# Redesigning a nanobody against a TetR-family regulator

The target, a TetR-family regulatory protein from Actinomycetes (possibly one domain of it): MLLVTATNDLRERRRLATQGEIEAVALELFAERGSERTTVEDIAAAAGVSQRTFFRYFPTKEDAALGVNRSFQEAFTAELARGRNVFEAVEATLAGLRTRDGAVERLLRVRCLLARDDNLNRAAIAFDTQACHSNQKLMGGTLRARVVMETVSVALRASLDDWALRRHDGEDADLLEIFREACRYTNLTETP

The starting nanobody: QVQLVESGGGSVQAGGSLRLSCVASGDLASVFDLGWFRQAPGKEREGVAALSLLRRKTYYADSVKGRFTVSLDNAKNTVYLQMNSLKPEDTALYYCAARTILAKRSSPFSGFNYWGQGTQVTVSA

The predicted pose of the binder on its target:
């Protein structure tokens, strides 16, 4: 039991490290020459992996830019699994970002890249749309689940946009507080 | 570690046009803004045009509004400054610049921390 658990933890840590390396390289190349002019071969070579290895982690080159979106979704679903309602789960996920070194800066850098790369921006929108649909299914797939999840998604997206613009101008803006404000405008009392 | 290389400067008669180019390289993922500045002999360097990548918005000095246009070709990582209806007072050394630091700032032209070598523009009467 203990040796099997330790072996699984080591393998998972190595997997996350390789994934992170590929993600960092992809973002650098996309920023340098644009996503349309960057190939999986370019990313794999720069990351020191084969194209086959790349595809084990990412279905497409664009997915390598979406680590922030993926991490948010994973944290959010973990908070739902703890029994939090949708609004609480978003708040807990955002609070977690505040405690991680460099997470805020990484989020801003990715948003700047998406603002200048239409191909990556479309991929990010597609990811977020699928995440929203998956979350609705996790909540039972009801009309209520759809309305609550779509409303929270709008509030979150608006909050991220507002926050990013304030931070871009050097303001000390708190994403969690902006999200709380945005939620007040929705007039939803949510229960899963 | 952003490198900026300008080109396209030269001499032109008043009323003419020039297009400056600036090729950016290095850590471009860290860049939030790009811009053009100029310094005439005996004067302080001043902002001419700026591009906010996040806001997708351009800013211009009052003296050049309507005459100059800044743009970005993402595929080539090249920032352009199209200068039309040039005047003798536009004569200056023109610099490309980038901002990578999120420090608080008072204008779209402050906070730039990477600079090119400059390209000379001379407008004769």
């Amino acid at each position: 039991m203990l040796l099997v658990t330790a072996t699984n933890d080591l393998r998972e840590r190595r997997r996350l490290a390789t994934q992170g390396e590929i993600e960092a390289v992809a973002l650098e190349l996309f920023a340098e020459r644009g996503s349309e002019r960057t190939t999986v071969e370019d990313i794999a070579a720069a990351a020191g992996v084969s194209q086959r290895t790349f595809f084990r982690y990412f279905p497409t080159k664009e997915d390598a830019a979406l680590g922030v979106n993926r991490s948010f979704q994973e944290a959010f679903t973990a908070e739902l699994a703890r029994g939090r309602n949708v609004f609480e789960a978003v708040e807990a996920t955002l609070a977690g970002l505040r405690t991680r070194d460099g997470a805020v800066e990484r989020l801003l850098r990715v948003r700047c890249l998406l603002a200048r790369d239409d191909n990556l921006n479309r991929a990010a929108i597609a990811f977020d749309t699928q995440a929203c649909h998956s979350n609705q299914k996790l909540m039972g797939g009801t009309l209520r689940a759809r309305v609550v999840m779509e409303t929270v998604s709008v509030a979150l997206r608006a909050s991220l946009d507002d926050w990013a613009l304030r931070r871009h101008d050097g303001e000390d803006a708190d994403l969690l507080e902006i999200f709380r404000e945005a939620c007040r405008y929705t007039n939803l009392t949510e229960t899963p | 570690q952003v490198q900026l290389v300008e080109s396209g400067g030269g001499s032109v008669q008043a009323g003419g046009s020039l297009r400056l180019s600036c090729v950016a390289s290095g850590d471009l993922a860290s860049v939030f803004d790009l811009g053009w500045f100029r310094q005439a002999p005996g004067k302080e360097r001043e902002g001419v045009a700026a591009l906010s990548l996040l806001r997708r918005k351009t800013y211009y000095a009052d003296s050049v509004k309507g005459r100059f246009t800044v743009s970005l070709d993402n595929a080539k990582n090249t920032v352009y400054l199209q200068m039309n209806s040039l005047k003798p007072e536009d004569t200056a050394l023109y610099y490309c610049a980038a901002r990578t630091i999120l420090a608080k700032r008072s204008s779209p032209f402050s906070g730039f921390n990477y600079w090119g070598q400059g390209t000379q523009v001379t407008v004769s009467a």

The site is mostly helical. On the target, L108, C112, A115, A164 and L165 offer nonpolar surface, alongside H168 and charged residues such as E32, E105, R109, R116, D118 and D169. The nanobody approaches it with all three CDR loops and some framework. Numbering runs sequentially along each chain rather than following an antibody scheme.

All structures and binding effects here are predicted by computation, and none has been measured. Each step makes replacements in the template, the best design so far. Residues belong to the nanobody unless identified as the target's.

## Step 1: A29T and F32W

With A29T and F32W in CDR1, the design scores above the starting nanobody. A29 only grazes target A31 and R109, whereas T29 makes a backbone hydrogen bond with R109. F32 lies against target C112 and H168, while the broader W32 ring covers L108, R109 and C112. The new contacts plausibly outweigh the loss of D27's salt bridge to target R109, though neither replacement is tested alone. Both enter the template.

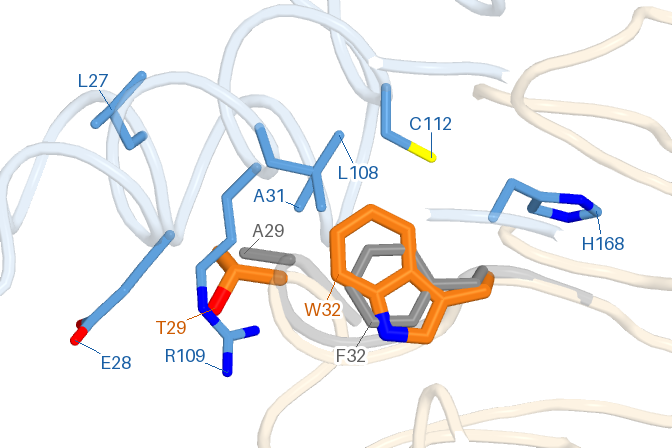
F32W and A29T near target L108, R109, C112 and H168, with old side chains gray, new ones orange and target residues blue. Only one of the repeated predictions is pictured each time, with dashes for its possible hydrogen bonds; the discussion ignores those that don't recur across predictions.

## Step 2: L54F and L102Y

L54F in CDR2 and L102Y in CDR3 together give a predicted gain. F54 keeps leucine's contacts with target A164, L165 and H168 and trades C112 for A115, a largely nonpolar patch suited to an aromatic ring. L102 rests on target H168, whereas Y102, which has a hydroxyl, hydrogen-bonds to target E105 and R109.

Nearby, D27 regains its salt bridge, T29 hydrogen-bonds to target R109, and W32 exchanges R109 for H168. R56 stops packing against target A115. Both replacements are carried forward.

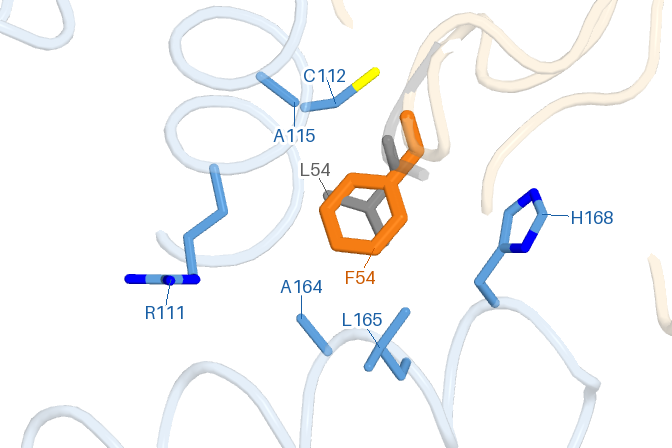
L54F among target C112, A115, A164, L165 and H168.

## Step 3: D27Y and R105H

The variant with D27Y in CDR1 and R105H in CDR3 scores far below the template and has no reliable placement on the target. In the template, D27 pairs with target R109, while R105 hydrogen-bonds to target H168 and pairs with D169. Tyrosine and a mostly neutral histidine would give up both salt bridges, a possible cause. The template stays.

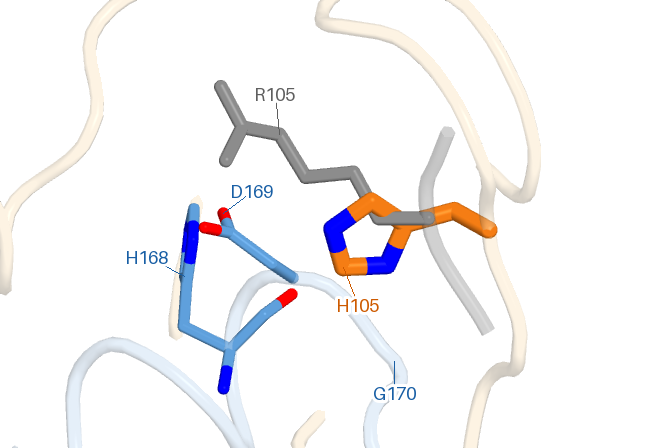
R105H beside target H168, D169 and G170.

## Step 4: L53Y and F54E

Making L53Y and F54E in CDR2 brings a large predicted loss, and the binding geometry becomes uncertain. L53 ordinarily leans on target R116, where tyrosine would add bulk. Glutamate at 54 would put a charge against target A115, A164 and L165, which is usually costly on nonpolar surface. Neither is kept.

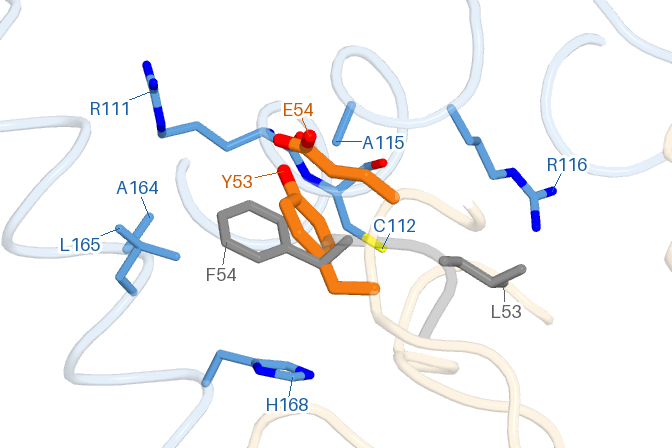
F54E and L53Y laid onto the template's pose, near target A115, R116, A164, L165 and H168.

## Step 5: L28F and R56S

With L28F in CDR1 and R56S in CDR2, the nanobody is expected to be a much weaker binder, and no dependable complex emerges. The template's R56 hydrogen-bonds to the backbone of target A115 and forms a salt bridge with D118. Serine lacks both the reach and the charge. Phenylalanine might also fit poorly where L28 meets target E32. The template is unchanged.

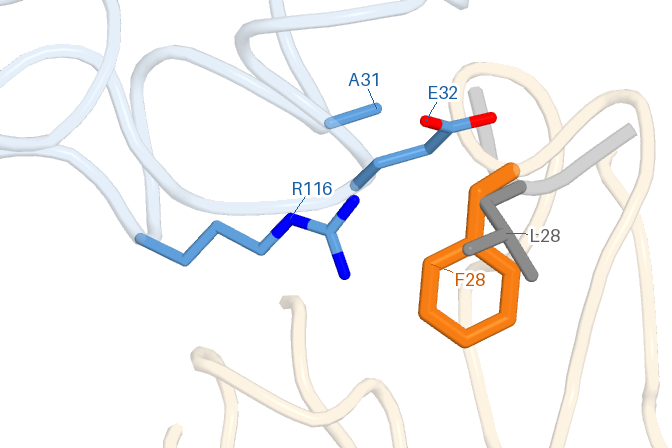
L28F near target A31, E32 and R116.

## Step 6: V31A, F54Y and K104H

V31A, F54Y and K104H, one in each CDR, score far below the template, leaving the pose unresolved. V31 and K104 only brush target C112 and G170, respectively. F54 is more involved, so an added hydroxyl on its nonpolar patch is a reasonable suspect, although the other replacements could disturb their loops. All are dropped.

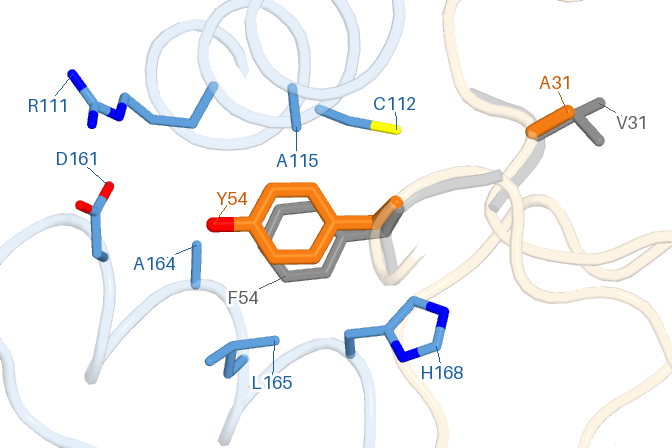
F54Y and V31A with target C112, A115, D161, A164, L165 and H168.

## Step 7: L28I, L53I and Y102E

A large predicted loss follows L28I, L53I and Y102E, with no trustworthy arrangement of the two proteins. The leucines contact target E32 and R116, respectively, and isoleucine would move their branching closer to the backbone. Glutamate at 102 would bring negative charge toward target E105, which Y102 hydrogen-bonds to. Shape or repulsion could be responsible, and the template is retained.

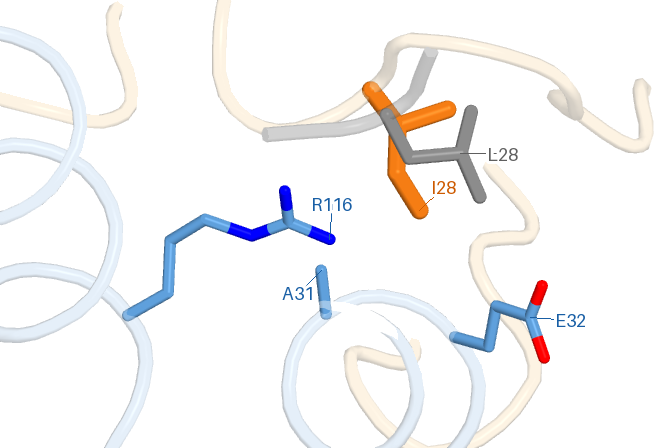
L28I near target A31, E32 and R116.

## Step 8: S30R, R55L and K104D

The combination of S30R, R55L and K104D is expected to bind much more weakly, and its position is poorly defined. R55 hydrogen-bonds to target H168 and the L165 backbone, and pairs with D169. Leucine's side chain can do none of this. S30 and K104 have little contact to lose, but their replacements could put like charges near target R109 and D169, respectively. None is adopted.

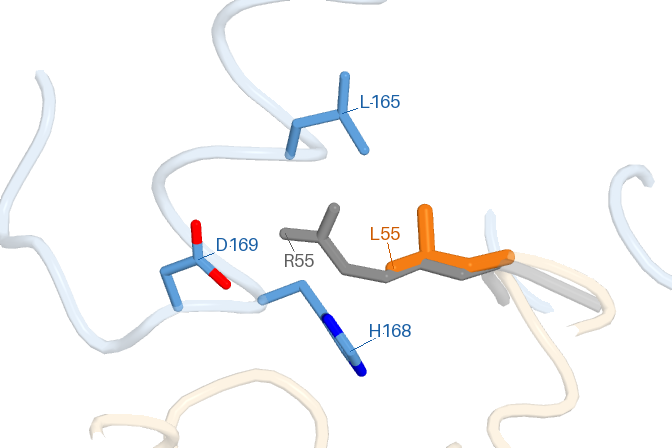
R55L laid onto the template's pose, beside target L165, H168 and D169.

## Step 9: Y102G and R105K

Y102G and R105K in CDR3 score far below the template. Glycine makes no lasting contact where Y102 hydrogen-bonds to target E105 and R109. K105 still lies against target H168 and D169 but lacks arginine's hydrogen bond and salt bridge, so keeping the charge does not preserve the interactions.

R55 also loses its hydrogen bond to target H168. A new backbone hydrogen bond between L28 and target R116, and I101 packing against target R109, apparently do not compensate. The template stands.

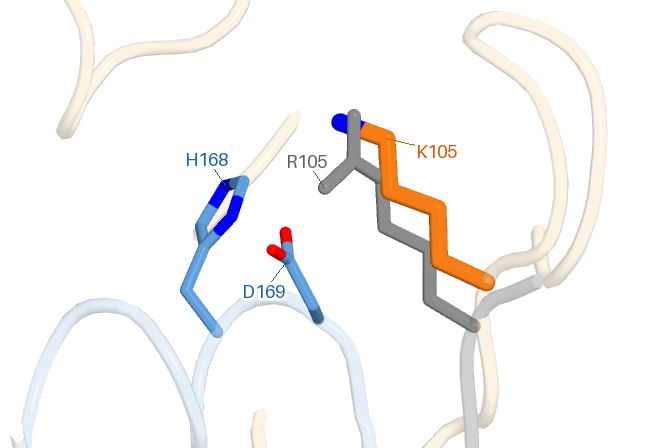
R105K beside target H168 and D169.

## Step 10: L28P and S52T

Introducing L28P in CDR1 and S52T in CDR2 produces a large predicted loss, without a credible docked structure. Proline would restrict the backbone where L28 meets target E32. Threonine keeps a hydroxyl, but its extra methyl could disturb the hydrogen bond S52 makes to target H168. Both are set aside.

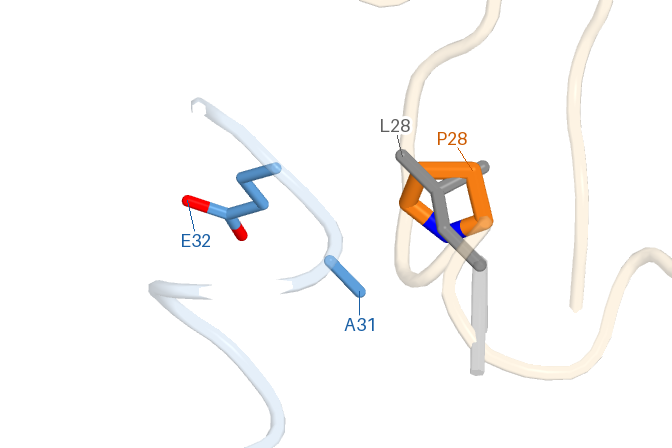
L28P laid onto the template's pose, near target A31 and E32.

## Step 11: S30L and R99N

With S30L in CDR1 and R99N in CDR3, the design scores about level with the template. L30 packs against target R109, which serine only skims. N99 makes no persistent contact, giving up R99's packing and hydrogen bonds with target H168.

Elsewhere, L28 gains a backbone hydrogen bond with target R116, R105 bonds to the target H168 backbone, and Y102 loses its bond to target R109. These changes may cancel, and the template stays.

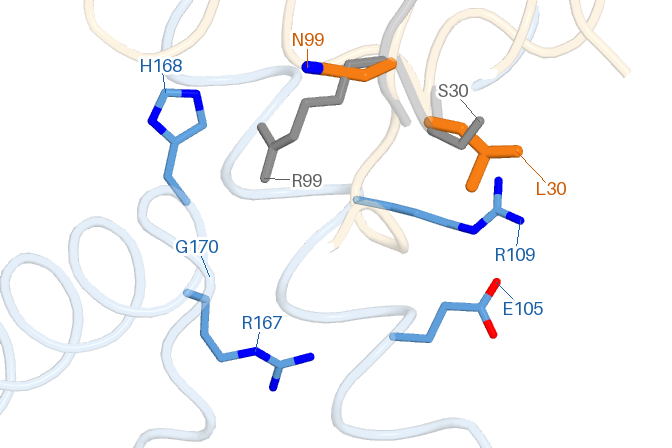
R99N and S30L with target E105, R109, R167 and H168.

## Step 12: D33W and Y102F

D33W in CDR1 with Y102F in CDR3 is expected to make a far weaker binder, whose placement is unreliable. Tryptophan puts a bulky ring where D33 hydrogen-bonds to target H168. Phenylalanine keeps the ring at 102 but removes the hydroxyl available to target E105 and R109. Either could account for the result, and neither is retained.

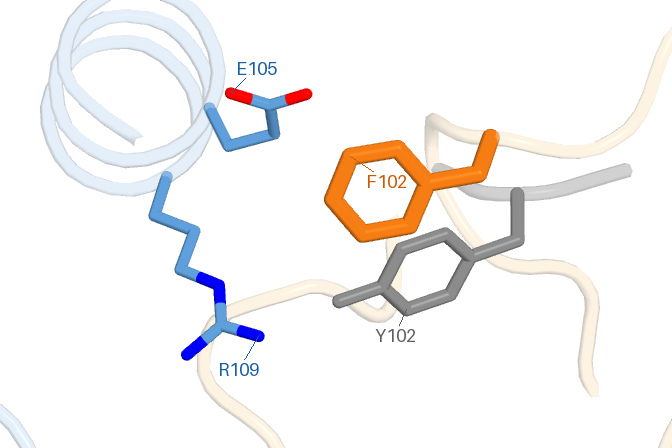
Y102F near target E105 and R109.

## Step 13: T29Y, Y102R and R105H

Together, T29Y, Y102R and R105H score far below the template and yield no convincing pose. T29 fits against target L27 and R109, hydrogen-bonding to the latter, and tyrosine may crowd that space. Arginine at 102 could pair with target E105 but repel R109. Histidine at 105 again probably forfeits the salt bridge to target D169. The template is unaltered.

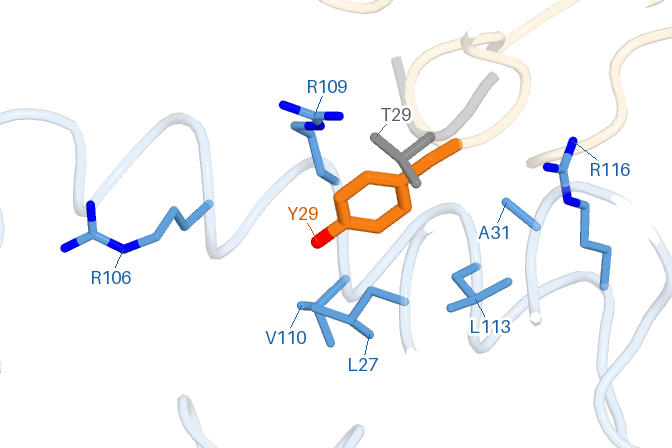
T29Y among target L27, A31, R109 and L113.

## Step 14: L28V and Y102L

For L28V and Y102L, the result is a large predicted loss. V28 keeps leucine's contact with target E32 and adds A31, which T29 now also touches. L102, however, hardly reaches target E105 and cannot make tyrosine's hydrogen bonds. N77 also loses its bond to the target E32 backbone, and R105 its packing against target H168. The added nonpolar contact seems a poor exchange, and the variant is discarded.

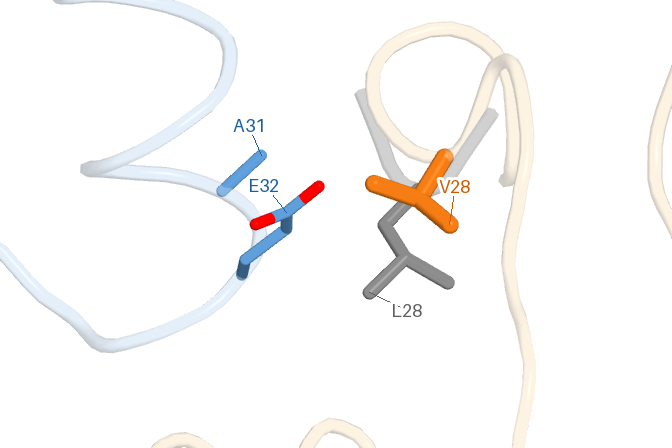
L28V beside target A31 and E32.

## Step 15: L28E and F54L

The pair L28E and F54L scores far below the template, with no well-defined complex. Glutamate at 28 would face the like charge of target E32. Leucine at 54 gives up the ring lying on target A115, A164, L165 and H168. Because the starting nanobody is modelled in place with L54, L28E is the likelier disruption, though this is an inference. Neither is carried forward.

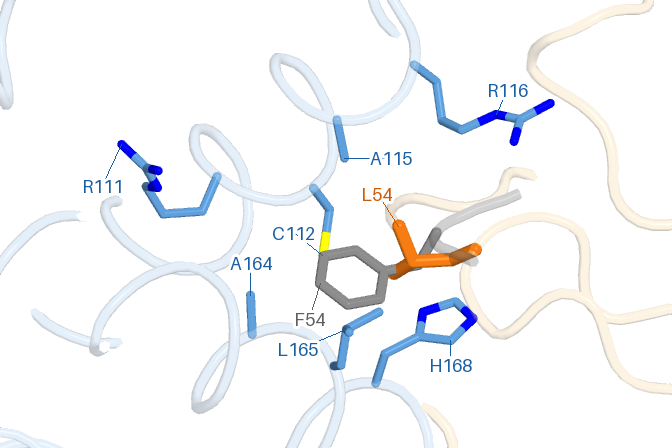
F54L among target C112, A115, A164, L165 and H168.

## Step 16: R55K, R56G and R105M

Replacing arginines through R55K, R56G and R105M gives a large predicted loss, and the nanobody's orientation is left in doubt. In the template, R55 and R105 pair with target D169, and R56 with target D118. Glycine and methionine are uncharged, while lysine lacks arginine's broad hydrogen-bonding group. Weakening this network is a plausible cause, and the template stays.

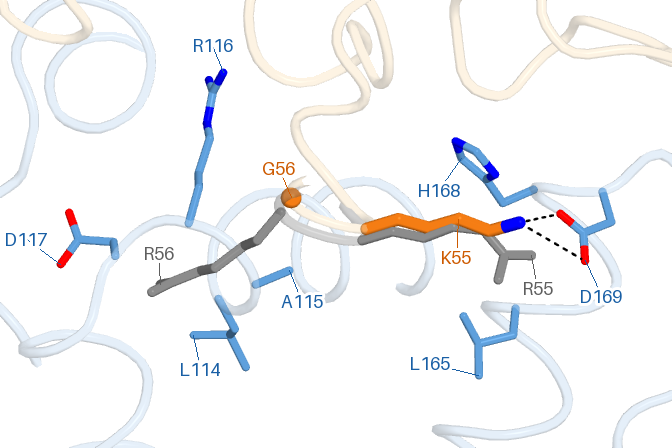
R55K and R56G near target A115, L165, H168 and D169.

## Step 17: S30P, R99Y and A103G

With S30P, R99Y and A103G, the nanobody is expected to be a much stronger binder than the template. P30 packs against target R109, which serine scarcely contacts. Y99 retains arginine's packing on target H168 and a hydrogen bond to its backbone, while giving up the other bond to that residue. Position 103 makes no sustained contact as alanine or glycine.

L28 and V31 gain backbone hydrogen bonds with target R116. Lost are L28's packing on target E32, T29's hydrogen bond to target R109 and R105's packing on target H168. Proline may steady CDR1 and glycine may let CDR3 adjust, but the contacts alone do not explain so large a gain. All three replacements are kept.

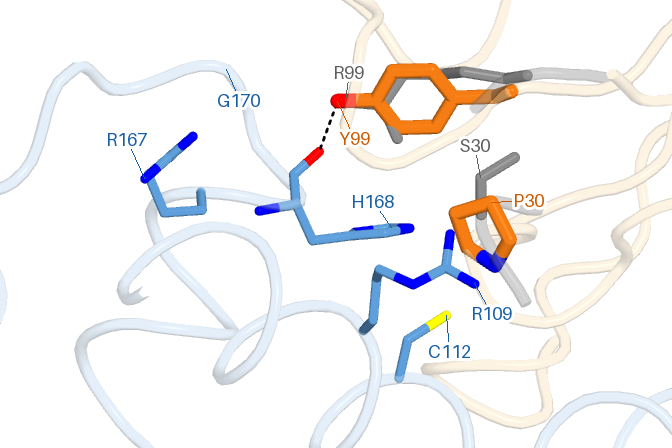
R99Y and S30P with target R109, C112, R167 and H168.

## The resulting design

The step 17 design is the best overall. It carries A29T, S30P, F32W, L54F, R99Y, L102Y and A103G, scores far above the start, and has a confidently predicted interface.

Its sequence: QVQLVESGGGSVQAGGSLRLSCVASGDLTPVWDLGWFRQAPGKEREGVAALSLFRRKTYYADSVKGRFTVSLDNAKNTVYLQMNSLKPEDTALYYCAAYTIYGKRSSPFSGFNYWGQGTQVTVSA

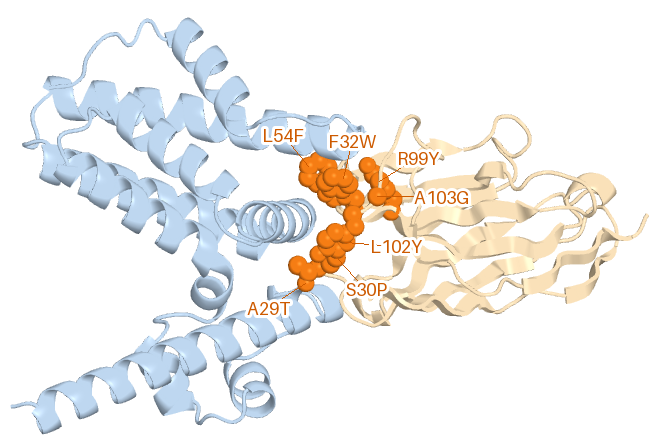
The whole final complex, with the target pale blue, the nanobody pale orange and side chains that differ from the start as orange spheres.

## What this target wants

Because replacements always come in groups, preferences at single positions remain inferences. The predictions favor aromatic side chains on the target's helical surface: W32 against target L108, C112, R167 and H168, and F54 against target A115, A164, L165 and H168. Tyrosine suits 99 and 102, where it can both pack and hydrogen-bond, with target H168 and E105, respectively.

They also favor complementary charges, with D27 facing target R109, R56 facing target D118, and R55 and R105 facing target D169. Small polar side chains at D33 and S52 serve target H168. In CDR1, compact T29 and P30 rest on target R109, while L28 and V31 make backbone hydrogen bonds with target R116. L53 also lies against R116, and framework N77 meets target E32.

The predictions argue against charge or a hydroxyl at 54, added bulk at 33, and replacing L28, Y102 or the arginines at 55, 56 and 105. Even conservative swaps, such as arginine to lysine or tyrosine to phenylalanine, appear here only in variants with large predicted losses.